Mutations in a nanobody designed against a SecDF P1 head subdomain protein

The target was a SecDF P1 head subdomain domain-containing protein from the Rhizobium/Agrobacterium group: MFGETSQQGSVLVRLDRERAQAFAKFTRDHLQKPINILIDGEVSATRVIRDPVVSGSFPISGLASAKAADALSARLASGRSVLTVAPAD

The starting nanobody, numbered sequentially rather than by an antibody scheme, was: QVQLVESGGGLVQPGGSLRLSCAASGFTISSSVMGWYRQAPGKQRELVARFIIGRPANYADSVKGRFTISGDNAKNTVYLQMNSLKPEDTAVYYCNAEVDEGGYTHLAPLYWGQGTQVTVSS

This is the structural model for those sequences.
């Protein structure tokens, strides 16, 4: 039985209106296909789209720690890091 | 953290058999979509077998009747039994998982193993 041995962290990404609309269309058009979430051009996470994301927000989970999640959140909020989404091959 | 480790690859003669293993850690395989893919030199990675344990598997046409995907929930391990191997089965075989971690359901985490080489040569 796992107690609290997991150190996973997560970041909730919130897209502006224009990007949220584009992402909703993108997720609708790529159902059941893998996508990469890239931070500064490097793949940070790979996800399979189960349902369209129409809310304009989604989590990045499975980060190494809460500290890593906080650091990423700060970089994205400040604009020092850029998040992009692309189809995965 | 999630990790998938393949093993069981090797050199085998045509017509032979191998059993690949994919040991998973950091999640339980029982509700996840587990799969095997392969990539031969100069070719795109292709699906070999994919399933949720206890449900019918989807196989590539080229391996139907020869390959069987299975899982052992107690060992948190997925297998690929490969029979009647042919030279065209030569490839690096990768395990992957579309993980069901609960919570957010629109985007399922996808993880890959590092791969294990299978070589079928006379």
């Amino acid at each position: 039985m796992f107690g609290e041995t997991s150190q996973q962290g997560s970041v909730l990404v919130r897209l502006d209106r224009e990007r949220a609309q584009a992402f909703a269309k993108f997720t609708r058009d790529h159902l059941q296909k893998p996508i990469n979430i890239l931070i500064d051009g490097e793949v940070s996470a790979t996800r399979v789209i189960r349902d369209p994301v129409v809310s304009g927000s989604f989590p990045i989970s499975g980060l190494a720690s809460a500290k890593a999640a906080d650091a990423l959140s700060a970089r994205l909020a400040s604009g020092r890091s850029v998040l992009t989404v692309a189809p995965a091959d | 953290q999630v990790q998938l480790v393949e093993s069981g690859g090797g050199l085998v003669q045509p017509g032979g058999s191998l059993r690949l293993s994919c040991a998973a850690s950091g999640f339980t395989i029982s509700s996840s979509v587990m799969g095997w893919y392969r990539q031969a030199p100069g070719k795109q990675r292709e699906l070999v077998a994919r399933f949720i344990i206890g449900r019918p598997a989807n196989y590539a046409d080229s391996v139907k009747g020869r390959f069987t995907i299975s899982g052992d929930n107690a060992k948190n391990t997925v297998y690929l039994q490969m029979n009647s191997l042919k030279p065209e089965d030569t490839a690096v075989y990768y395990c992957n998982a579309e993980v069901d971690e609960g919570g957010y359901t629109h985007l399922a985490p996808l993880y890959w193993g590092q791969g294990t080489q299978v070589t079928v040569s006379s």

All structures and outcomes described here were predicted by a model, and none was measured.

1. Once L110F was made in the binder's CDR3, the predicted interaction with the target was greatly strengthened. Leu110 had lain against target Thr46 and Val48, with a backbone hydrogen bond to Thr46. Phe110 kept all of this and also reached target Pro34 and Arg47. Elsewhere, binder Arg45 met target Asp89, while binder Pro109 lost touch with Arg47. The broad, flat ring probably covered this patch of strand surface more fully than leucine could. This mutant became the template.

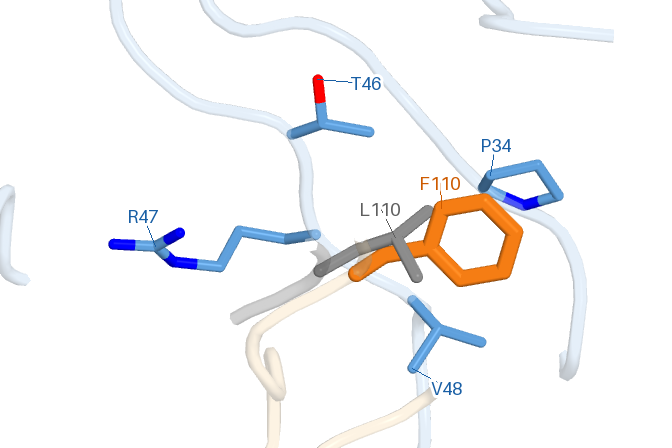
L110F beside target Pro34, Thr46, Arg47 and Val48, with the old side chain in gray, the new one in orange and target residues in blue. Throughout, dashed lines are the polar contacts of just the one model drawn; the description keeps to bonds found in a majority of the models.

2. In this model, H106D appeared to leave the binder much worse at binding the target. His106, in CDR3, had paired its backbone with target Arg50 and Asp51, rested against Asp51 and hydrogen bonded to the backbone of Pro52. The mutant could not be placed reliably. Aspartate may have lost the bond to Pro52 while bringing a negative charge close to Asp51.

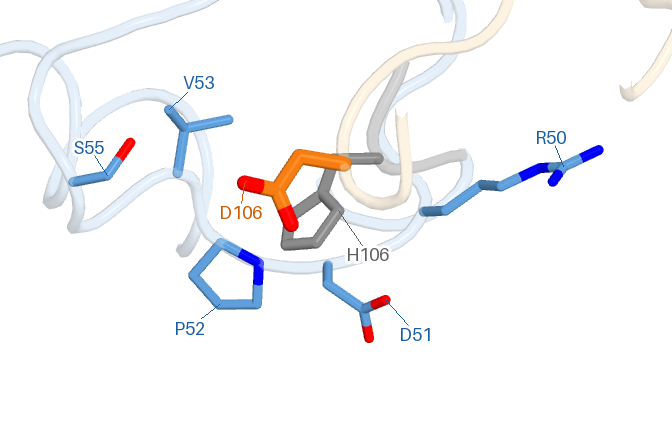
H106D with target Arg50, Asp51, Pro52, Val53 and Ser55.

3. When L107N was put into CDR3, predicted affinity for the target fell sharply. Leu107 had nestled among target Arg47, Ile49, Val53 and Phe58, a largely hydrophobic site. No dependable binding mode emerged with asparagine, whose polar amide would presumably be costly to bury there.

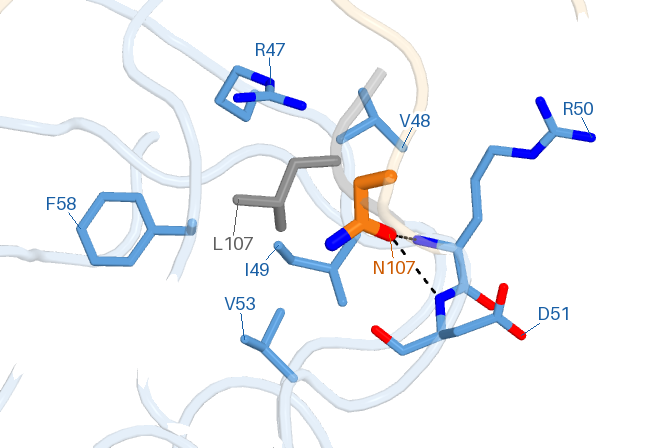
L107N among target Arg47, Ile49, Val53, Phe58 and neighboring residues.

4. With A108T/F110I in CDR3, the modelled interaction was badly undermined. Thr108 kept alanine's backbone bond to target Val48 and added a hydrogen bond to Arg50. Ile110 held on to Thr46 and Val48 but gave up Pro34 and Arg47. Binder Pro109 regained Arg47, while binder Arg45 and Glu98 lost their contacts with Asp89 and Val48, respectively. Losing the ring was a plausible cause, although neither mutation was tested alone.

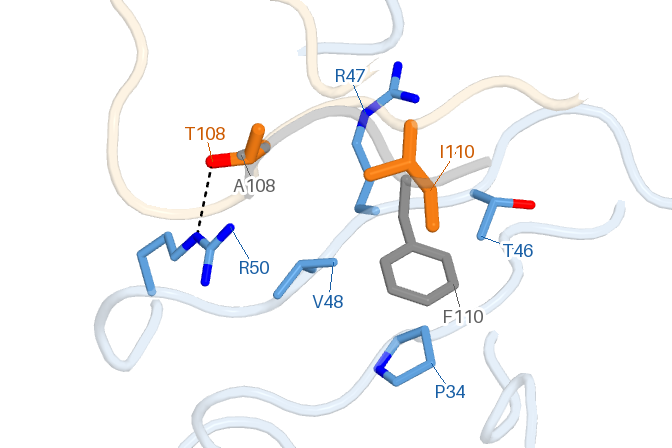
A108T/F110I with target Pro34, Thr46, Arg47, Val48 and Arg50.

5. L107V appeared to make the binder far poorer at binding in the model. The complex became too uncertain to tell whether leucine's contacts with target Ile49, Val53 and Phe58 survived. Valine is hydrophobic but shorter, and branches next to the backbone. Together with L107N, this suggested that the site needed leucine's reach and shape as well as its nonpolar character.

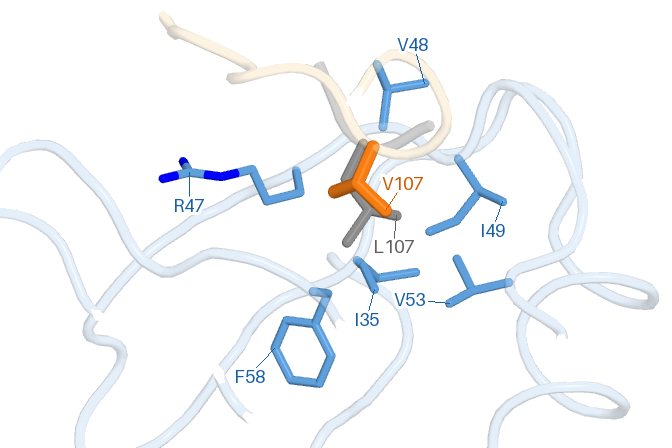
L107V among target Ile35, Arg47, Val48, Ile49, Val53 and Phe58.

6. When A108G was introduced, computed affinity dropped steeply. Ala108 had contributed backbone hydrogen bonding with target Val48, which glycine could in principle also supply, yet the model found no convincing arrangement for the mutant. Glycine's flexibility may have loosened the stretch of CDR3 that paired with the target strand.

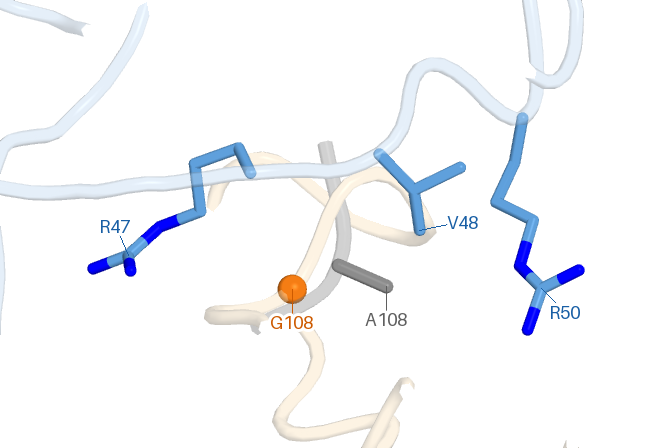
A108G laid onto the template's pose, with target Arg47, Val48 and Arg50.

7. Once F110Y was made, the predicted interaction was severely weakened. Phe110 had covered target Pro34, Thr46, Arg47 and Val48, whereas the tyrosine mutant had no well-defined position on the target. The only difference was a hydroxyl, which perhaps lacked room or a hydrogen-bonding partner at this site.

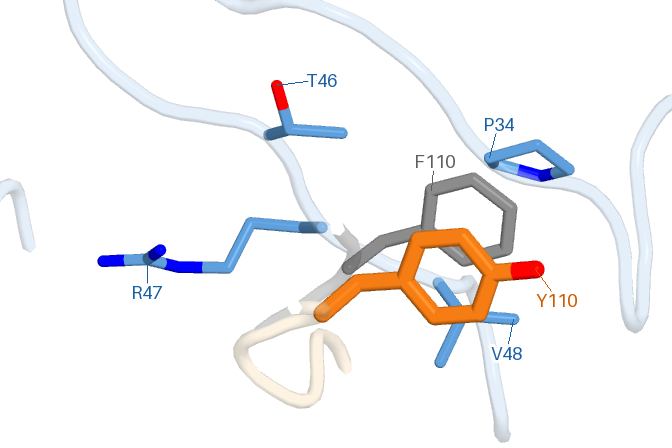
F110Y with target Pro34, Thr46, Arg47 and Val48.

8. In this model, Y104W in CDR3 left the binder much less able to bind. Trp104 lay against target Phe58 and Pro59 just as tyrosine had, and binder His106 even gained a contact with Val53. The contacts did not explain the loss, but a larger aromatic ring was evidently no substitute.

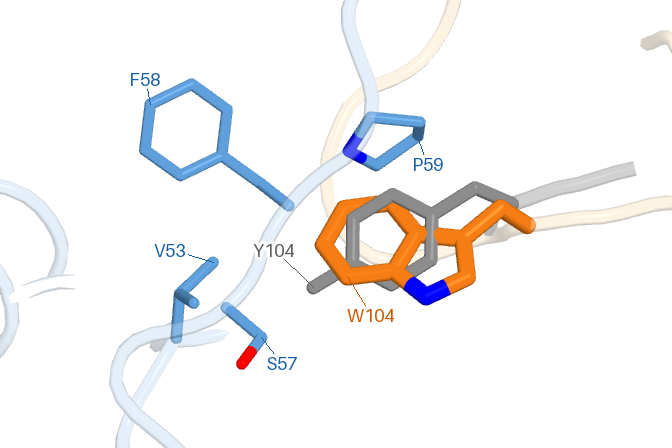
Y104W with target Val53, Ser57, Phe58 and Pro59.

9. When H106G/F110A was put into the binder, expected affinity fell a long way. These mutations removed the imidazole beside target Asp51 and Pro52 and the phenyl ring beside Pro34 and Val48. The resulting complex was not predicted with any assurance. Backbone pairing alone was probably insufficient, though the loss could not be divided between the mutations.

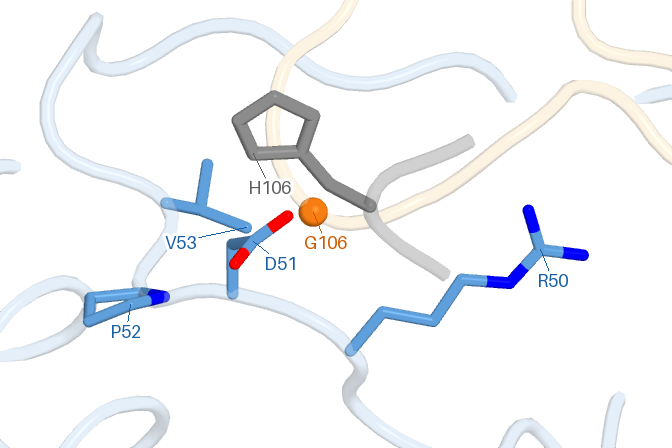
H106G with target Arg50, Asp51, Pro52 and Val53.

10. With A108I/F110Y in place, the computed interaction was greatly weakened. Ile108 kept the backbone bond to target Val48 and added side-chain contact with Val48 and Arg50, while Tyr110 touched the same residues as phenylalanine had. Binder Pro109 regained Arg47, and binder Arg45 lost Asp89. These contacts offered little explanation. Because F110Y had already done poorly alone, this mutant said little about isoleucine at 108.

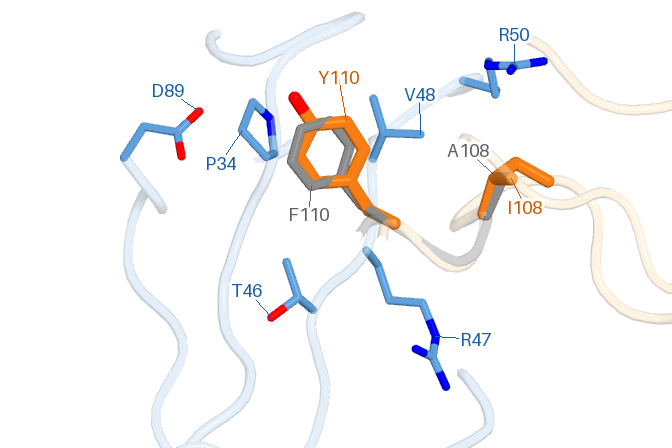
A108I/F110Y with target Pro34, Thr46, Arg47, Val48, Arg50 and Asp89.

11. F110S appeared to leave the modelled binder far worse at engaging the target. With serine replacing the ring, the nanobody no longer settled into a credible position. A small polar side chain would presumably leave target Pro34 and Val48 uncovered, even though the backbone groups that had bonded to Thr46 were still present.

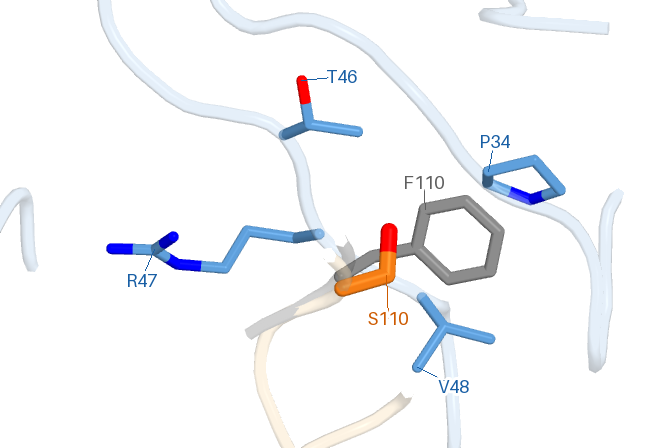
F110S laid onto the template's pose, with target Pro34, Thr46, Arg47 and Val48.

12. When E98W was made near the start of CDR3, predicted affinity fell heavily. Glu98 had rested against target Val48 and Arg50 and formed a salt bridge with that arginine. The mutant gave no trustworthy complex. Tryptophan removed the negative charge, and its bulk may also have crowded the site.

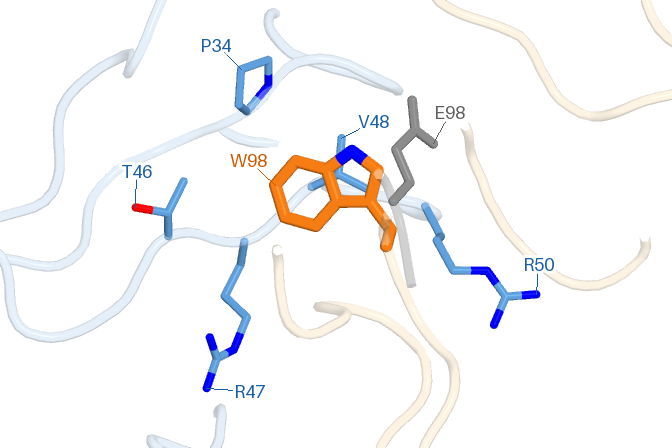
E98W with target Pro34, Thr46, Arg47, Val48 and Arg50.

13. Once Y104F was made, the modelled interaction was strongly undermined. Tyr104 had sat against target Phe58 and Pro59, but the phenylalanine mutant's placement was uncertain. Tyrosine's hydroxyl therefore seemed to matter, although the template showed no steady hydrogen bond from it that would explain why.

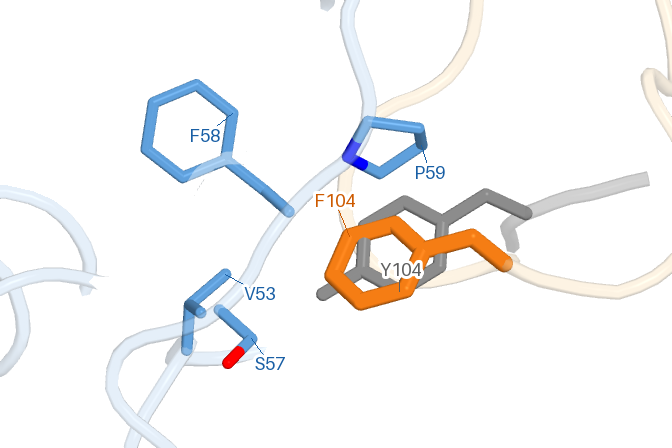
Y104F with target Val53, Ser57, Phe58 and Pro59.

14. In this model, E98M appeared to make the binder much worse at binding. Met98 preserved glutamate's close contact with target Val48 and Arg50, and only the salt bridge disappeared. Along with E98W, this pointed to charge as the important property. The acid may also have eased repulsion between target Arg50 and the binder's own nearby Arg50, in CDR2.

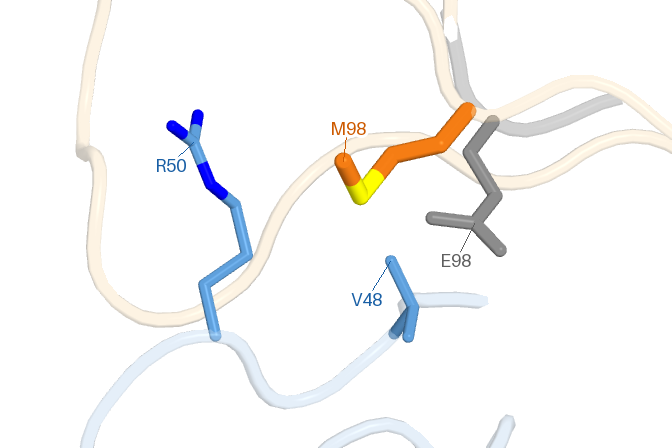
E98M with target Val48 and Arg50.

15. When I52T/T105P was put into the binder, predicted affinity rose. Position 52, in CDR2, made no lasting target contact before or after, and position 105, in CDR3, only grazed target Arg50 and Asp51 in both forms. The gains came at neighboring binder Tyr104, which now reached Val53 and hydrogen bonded to the backbone of Ser57. Proline may have steadied the loop in a favorable shape, but neither mutation was isolated. Both were carried into the new template.

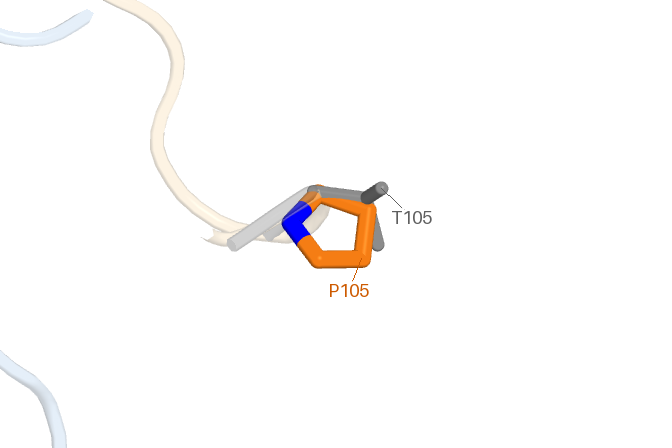
T105P, with no target residue close enough to be drawn.

16. Once A108I was made on this template, the predicted interaction was strengthened. Ile108 retained alanine's backbone bond to target Val48 and added side-chain contact with Val48 and Arg50. Binder Pro109 returned to Arg47, and binder Glu98 lost some contact with Arg50 but kept the salt bridge. The branched hydrophobic side chain likely filled space that alanine had left open. The mutation was kept, and its benefit suggested that F110Y had been the liability in mutant 10, although the templates differed.

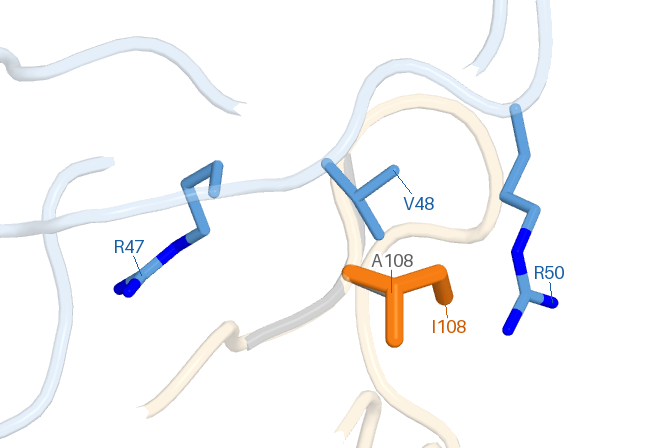
A108I with target Arg47, Val48 and Arg50.

The best design carried I52T/T105P/A108I/L110F. It had a confidently modelled interface and was predicted to bind far better than the starting nanobody. Its sequence was: QVQLVESGGGLVQPGGSLRLSCAASGFTISSSVMGWYRQAPGKQRELVARFTIGRPANYADSVKGRFTISGDNAKNTVYLQMNSLKPEDTAVYYCNAEVDEGGYPHLIPFYWGQGTQVTVSS

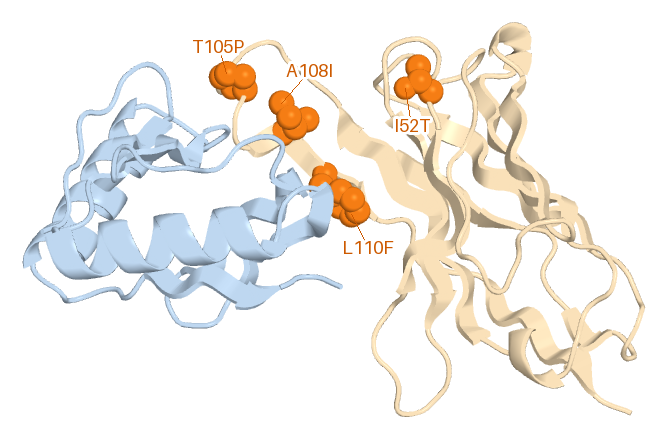
The whole final complex, with the target in pale blue, the binder in pale orange and side chains that differ from the start as orange spheres.

Overall, the predictions favored a CDR3 whose backbone paired with the target from Thr46 to Asp51, through binder positions 110, 108 and 106, with closely fitted side chains along it. They preferred phenylalanine at 110 over target Pro34 and Val48, isoleucine at 108 against Val48 and Arg50, and leucine at 107 among Ile49, Val53 and Phe58. They also favored histidine at 106 beside Asp51 and Pro52, tyrosine at 104 against Phe58 and Pro59, and glutamate at 98 to pair with target Arg50. Pro105 and Thr52 were supported only as a pair. Binder framework residues Tyr37 and Trp112 also met Pro34 in the final model, but were never varied.

The changes to avoid, by these predictions, were an uncharged residue at 98, aspartate at 106, a shorter or polar side chain at 107, glycine at 108 and a small residue at 110. Even aromatic swaps fared poorly: neither phenylalanine nor tryptophan could stand in for Tyr104, and tyrosine could not stand in for Phe110.